Fitting a minibinder to a TIGR04076 family protein

How does a helical protein grip a site made of short side chains and exposed loop backbone? Nonpolar groups need close partners, while buried peptide groups need hydrogen bonds to replace those they made with water. That was the problem posed by a TIGR04076 family protein from a Candidatus Aenigmatarchaeota archaeon.

The target sequence was: MKGSVPFNIGSGGKKKFLITFDREGCIGAFSCSAVDEKLWEKVPEEGKVNLFGAVLNESGLYEIVLEEGQFSPDAETVCPVNVIKIKEITDEQAKEWEDKNRKQ

The starting binder, 75 residues long, was: SNEVIRIIIELLFIANGPEGVDSEEVRRLLRELRRQPIDDERMRKVLRVSLRMLKDAFRNDPEVRREADEVLRAN

Every structure here, and every gain, loss or tie, was estimated by computer rather than measured.

Binder helix 1 lay against the target loops at I27 to F30 and at P80, while helix 3 covered the target's helical surface around V35 and V78. Each candidate carried substitutions in the binder and was compared with the parent sequence, the best design up to that point.

The first candidate changed I to H at position 5 and I to Y at position 9. Both isoleucines had touched target P80, and I9 also met target I27. The predicted effect was negative. H5 found no steady partner, Y9 reached target S31 and V78, and the binder shifted, perhaps to accommodate the larger ring, losing a salt bridge to target D74.

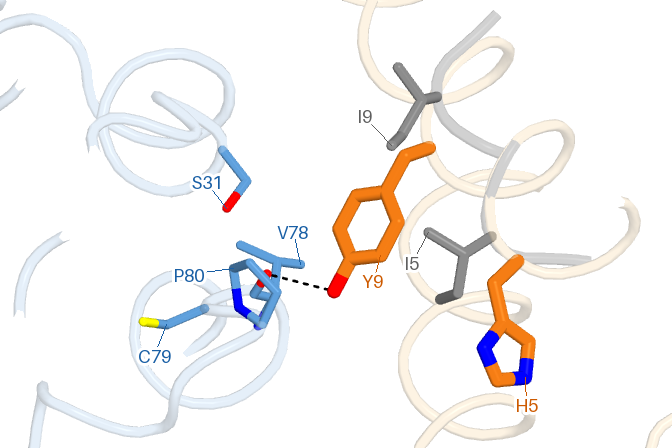
Substitutions at positions 5 and 9 near target S31, V78 and P80, with old side chains gray, new ones orange and target residues blue. In every panel, a dashed line is a polar contact in that particular model; the description keeps to bonds found in a majority of the models.

In helix 3 came K to M at position 45 and V to S at position 49. The lysine had supplied that salt bridge and touched target T77 and V78, while the valine had rested on target V35 and V78. The calculation strongly disfavored the pair. No reliable binding mode emerged, possibly because serine put a hydroxyl against two nonpolar side chains.

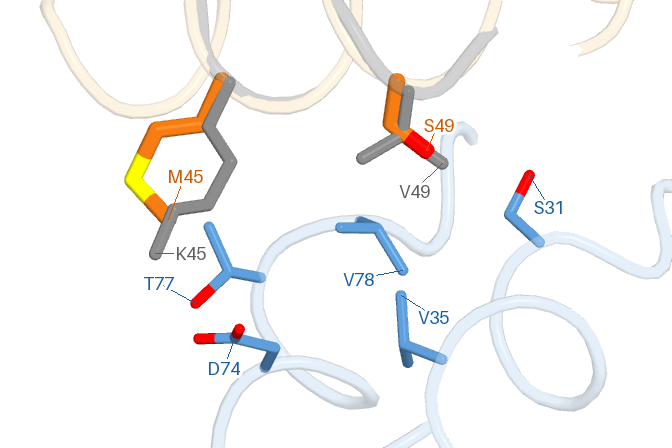
Binder M45 and S49 overlaid on the parent pose, near target V35, D74 and V78.

The same two residues were replaced again, K to L at position 45 and V to N at position 49, along with R to L at position 52, which had grazed target A34 and V35. This candidate underperformed badly in silico and could not be placed with confidence. Polar asparagine facing the target's valines was a plausible cause.

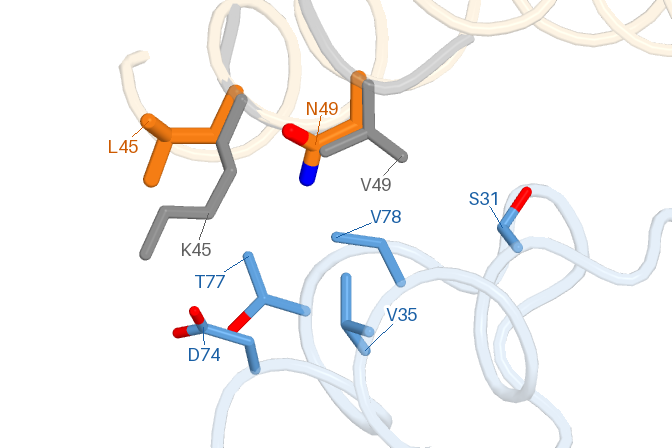
Binder L45 and N49 overlaid on the parent pose, near target V35, D74 and V78.

Next were R to L at position 42 and V to T at position 46. The arginine had hydrogen-bonded to the backbone of target C79, and the valine had covered target V78 and P80. The predicted effect was strongly negative, leaving the pose uncertain. Either losing a hydrogen bond donor or burying a hydroxyl could have been responsible.

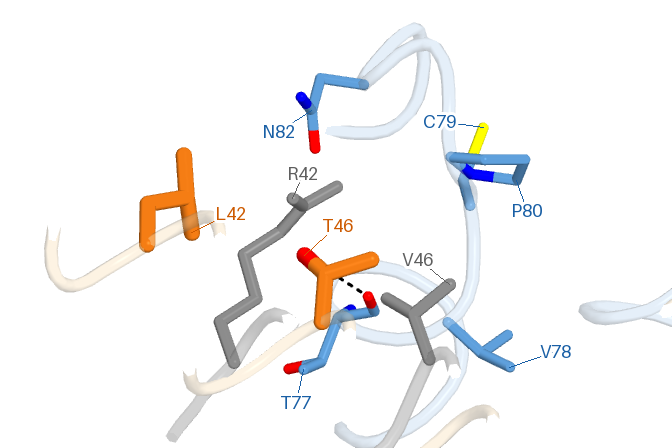
Substitutions to L42 and T46 beside target V78, C79 and P80.

Helix 1 then received I to M at position 5, which had touched target P80, and L to Y at position 12, which had brushed target A29 and S31. The calculation heavily disfavored this candidate and gave no dependable complex. A rigid ring may have been too bulky at position 12.

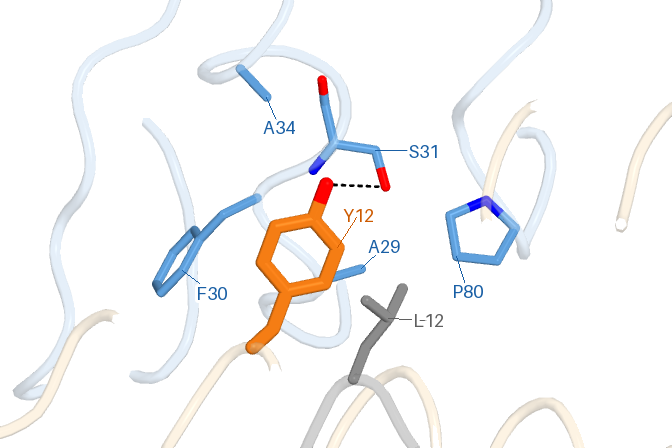
L to Y at position 12, near target A29, S31 and P80.

Another candidate combined K to L at position 45, removing the salt bridge to target D74, with R to A at position 73, in helix 4 and without steady target contact. It outperformed in silico and became the parent sequence. L45 lay against target D74, T77 and V78, suggesting that nonpolar packing could replace the charge pair. Leucine here was therefore unlikely to have caused the earlier failure alone.

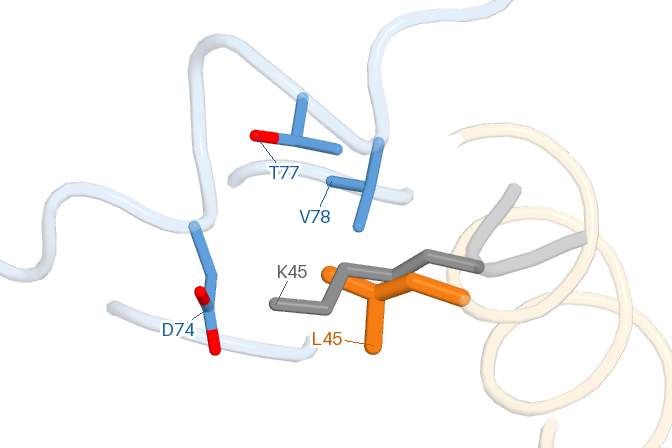
K to L at position 45, beside target D74, T77 and V78.

On that background came I to T at position 9, L to M at position 12 and D to A at position 22. The isoleucine had contacted target I27 and P80, the leucine had skimmed target A29 and S31, and the loop aspartate had no steady target partner. The predicted effect was sharply negative, with no trustworthy pose. Threonine may have supplied too little nonpolar surface, though its effect was not isolated.

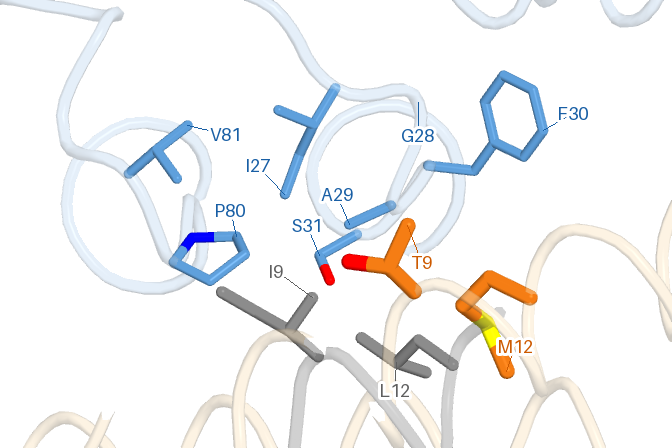
Substitutions to T9 and M12 near target I27, A29 and P80.

L to M at position 12 was then paired with E to P at position 41, a helix 3 residue without steady target contact. The pair was strongly disfavored by the calculation, and no clear pose remained. Proline lacks a backbone amide hydrogen and may have disturbed the helix beside binder R42.

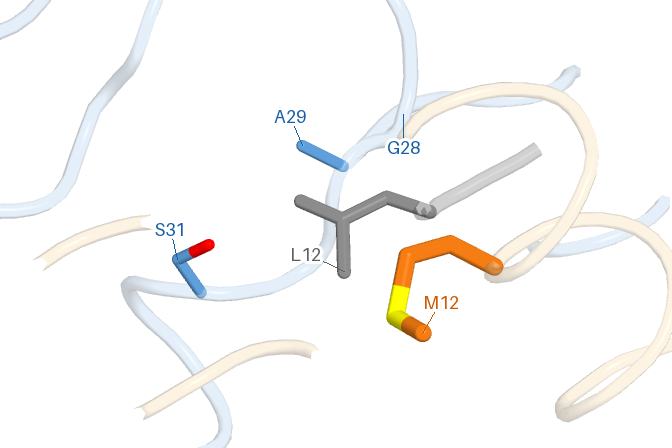
L to M at position 12, near target G28, A29 and S31.

The next candidate made I to H at position 5, I to T at position 9 and V to M at position 46. Both isoleucines had met target P80, and the valine in this parent touched only target V78. It underperformed in silico. H5 kept contact with target P80 and M46 spanned target V78 and P80, but T9 scarcely reached that proline, again suggesting lost packing.

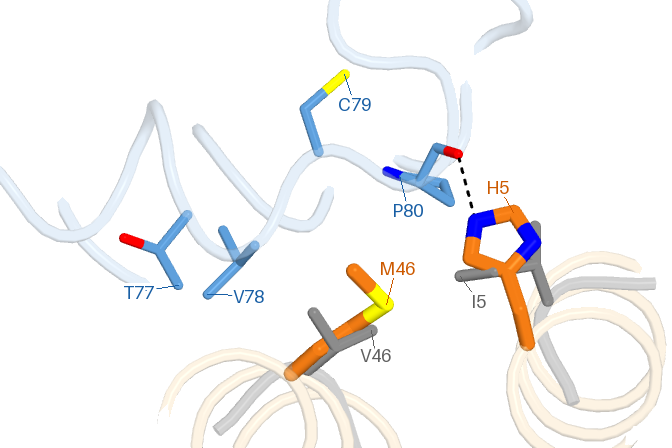
Substitutions to H5 and M46 around target V78 and P80.

I to H at position 5 and V to M at position 46 then returned with E to D at position 25, in helix 2 and off the interface. The calculation favored this set, and all three were carried forward. H5 hydrogen-bonded to the backbone of target P80, M46 covered target V78 and P80, and binder F13 replaced I9 against target I27, although binder N16 lost its bond to target G28. Unless D25 mattered, the previous candidate's liability had been T9.

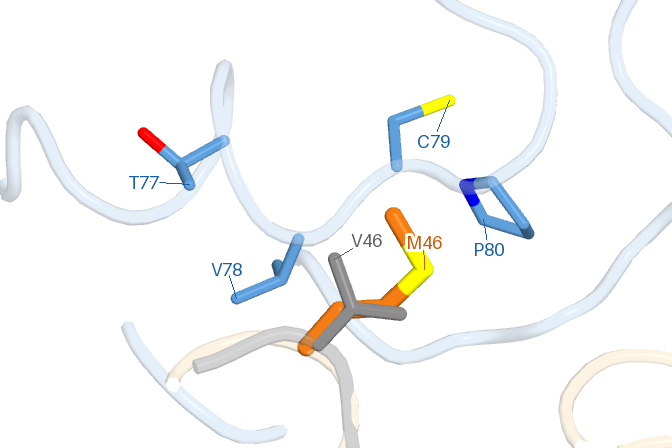
V to M at position 46, beside target V78 and P80.

Then came L to V at position 12, lightly touching target A29, S31 and P80, and L to I at position 45, resting on target D74, T77 and V78. The predicted effect was negative. V12 met target A29, but I45 kept only target T77. Branching nearer the backbone probably cost it leucine's reach.

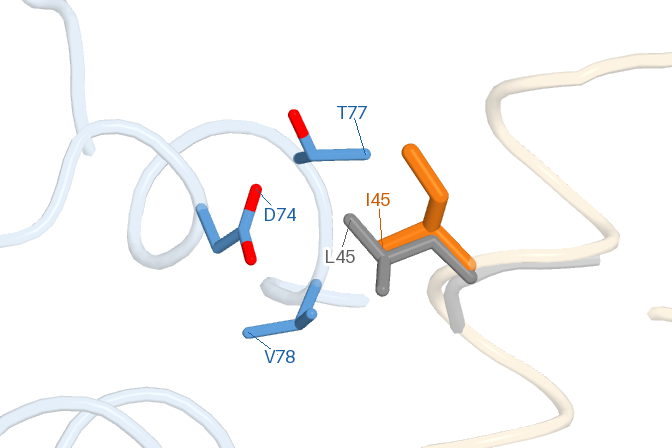
L to I at position 45, beside target D74, T77 and V78.

F to Y at position 13, the partner of target I27, was combined with V to A at position 49, the partner of target V35 and V78. This candidate greatly underperformed in silico, and its placement was unresolved. Alanine may have left a gap against the valines.

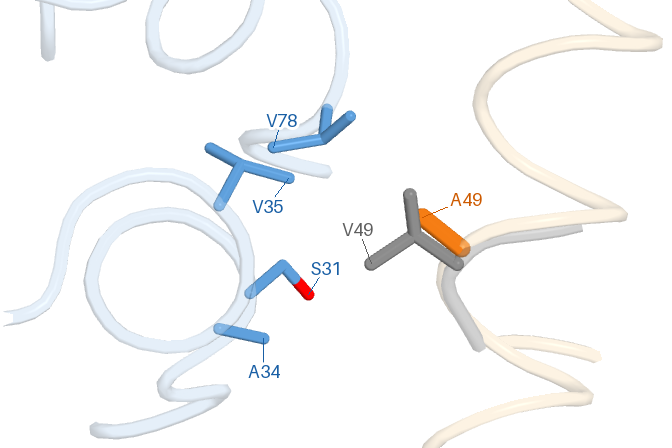
Binder A49 overlaid on the parent pose, near target V35 and V78.

V to A at position 49 also appeared with L to Y at position 12, where leucine sat loosely by target A29, S31 and P80. The predicted effect was again strongly negative, without a credible pose. Both substitutions had featured in earlier losses, so either could have been at fault.

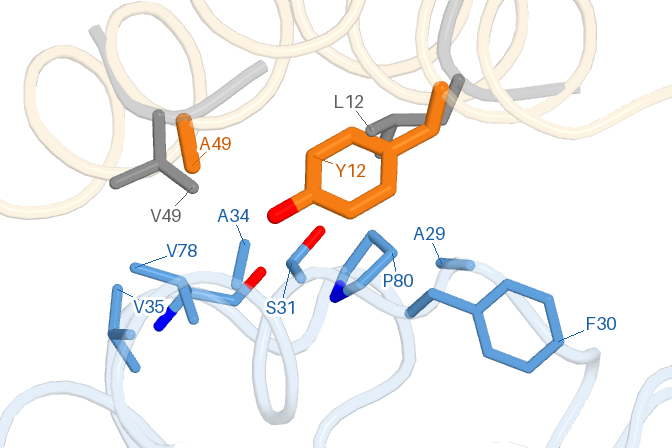
Binder Y12 and A49 overlaid on the parent pose, near target A29, S31, V35 and V78.

H to S at position 5 and F to V at position 13 replaced the residues that bonded to target P80 and touched target I27. The predicted effect was roughly neutral, and the parent sequence stayed. S5 only grazed the proline and V13 had no steady contact. However, binder I9 picked up target I27 and V81, and binder L12 settled onto target A29, which may have compensated.

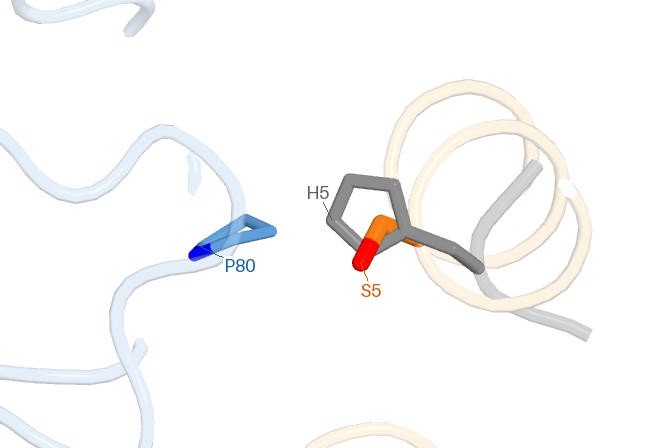
H to S at position 5, beside target P80.

Next came L to V at position 45, which had spanned target D74, T77 and V78, and R to W at position 52, which in this parent bonded to the backbone of target A34. The calculation strongly disfavored the pair. V45 reached only target T77 and W52 held nothing steadily, so lost packing and a lost hydrogen bond probably added up.

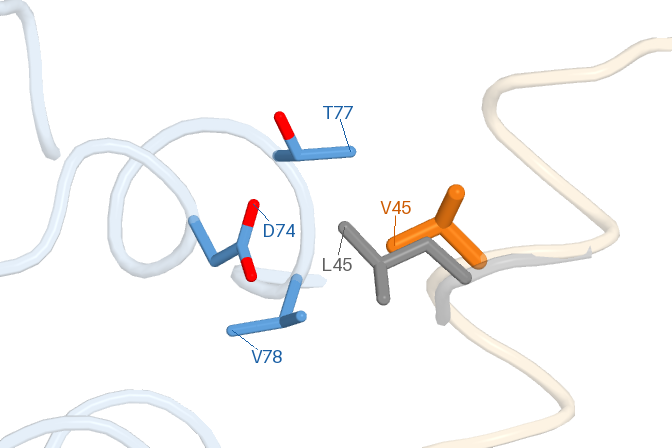
L to V at position 45, beside target D74, T77 and V78.

Another candidate carried I to V at position 9, N to E at position 16 and R to E at position 42. On the target, these had respectively touched P80, bonded to the A29 backbone while touching F30, and leaned on T77. It underperformed by a wide margin in silico. V9 almost lost the proline, and the glutamates kept their packing, but the hydrogen bond vanished. Carboxylates cannot donate to backbone carbonyls, which may explain part of the loss.

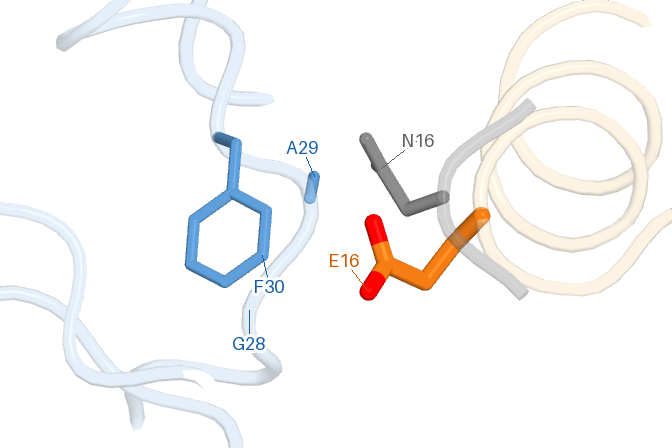
N to E at position 16, beside target G28, A29 and F30.

L to V at position 12, the loosely fitted leucine, was then joined by N to P at position 16, the hydrogen bond partner of target A29. A large negative effect was predicted. V12 touched target P80, P16 lay on target A29 and F30 without that bond, and binder M53 lost target S31. Proline probably also strained helix 1.

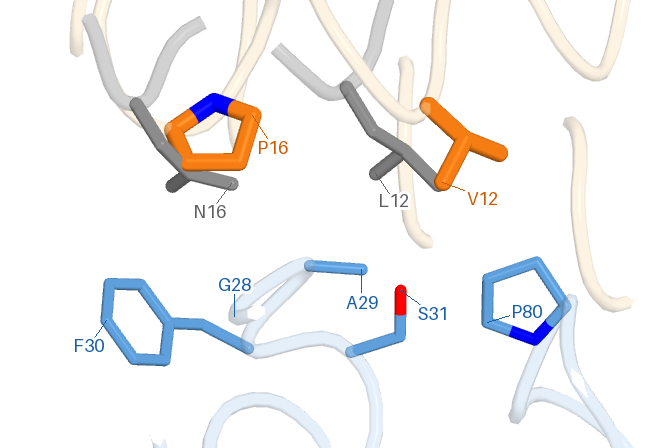
Substitutions to V12 and P16 near target A29, F30 and P80.

L to M at position 12 was combined with N to Q at position 75. The leucine had only brushed target A29, S31 and P80, and the terminal asparagine had no steady target contact. The predicted effect was positive, giving a new parent sequence. M12 packed against all three, binder N16 regained the backbone of target G28, and binder R42 bonded to that of target T77, though binder M53 lost target F30. Since Q75 stayed off the interface, methionine's flexible reach was the likelier cause, and its earlier failures may have reflected the accompanying substitutions or the older parent.

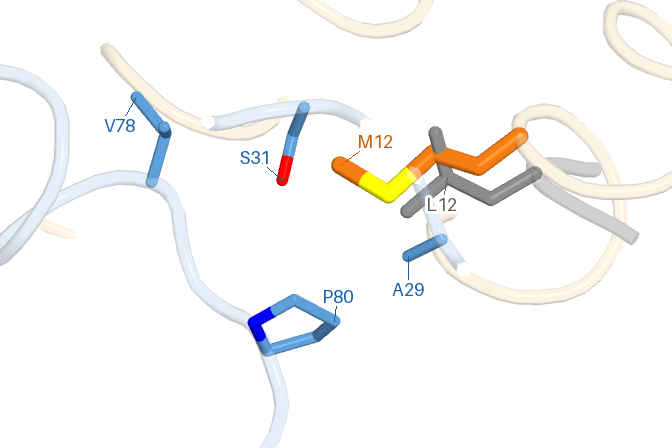
L to M at position 12, among target A29, S31 and P80.

M to W at position 12 and F to Q at position 13 replaced that methionine and the partner of target I27. This candidate was heavily disfavored by the calculation. W12 kept only target A29, Q13 had no steady partner, and binder H5 and N16 lost their bonds to target P80 and A29. The large ring may have pushed helix 1 out of place.

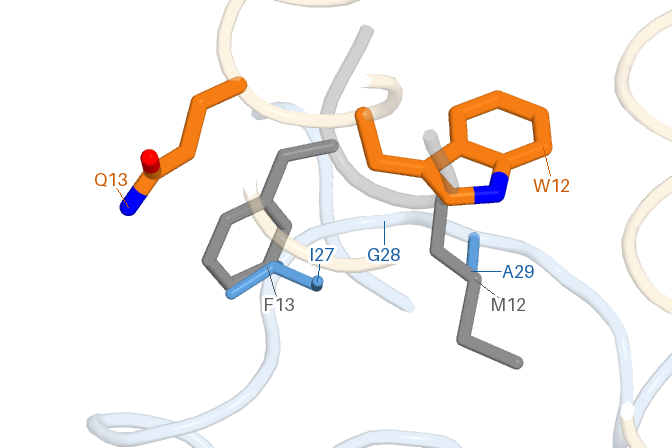
Substitutions to W12 and Q13 near target I27, G28 and A29, with the parent overlaid on the new pose.

The best design overall therefore carried H5, M12, D25, L45, M46, A73 and Q75. It far outperformed the start in silico, and its interface was predicted with confidence.

Its sequence was: SNEVHRIIIELMFIANGPEGVDSEDVRRLLRELRRQPIDDERMRLMLRVSLRMLKDAFRNDPEVRREADEVLAAQ

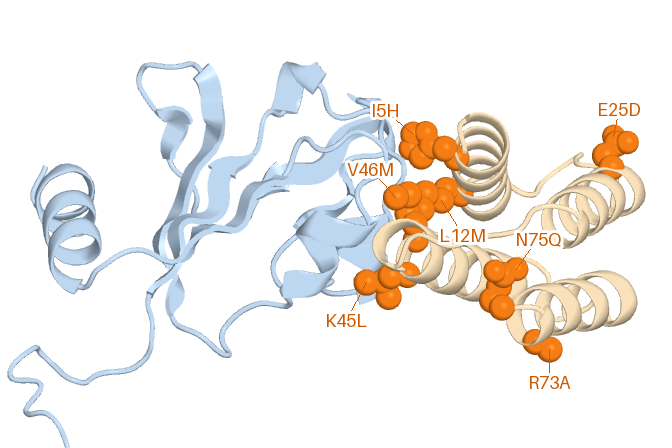
The final complex, with the target pale blue, the binder pale orange and side chains that differ from the start as orange spheres.

What did this target want? The predictions favored nonpolar side chains of suitable reach around target V78 and P80: isoleucine at binder position 9, flexible methionines at 12 and 46, leucine at 45 and valine at 49, with binder M53 against target S31 and A34. Around that core they favored hydrogen bond donors for the target backbone, with binder N16 serving target G28 and A29, binder R42 serving target T77 and C79, and binder R52 serving target A34. Positions 5 and 13 appeared more forgiving.

Because substitutions always came in groups, the cautions remained inferences. The predictions argued against aromatic bulk at binder position 12, polar or undersized residues at 49, beta-branched residues at 45, shrinking or enlarging I9, proline in the contacting helices, and giving up the donors at 16, 42 and 52.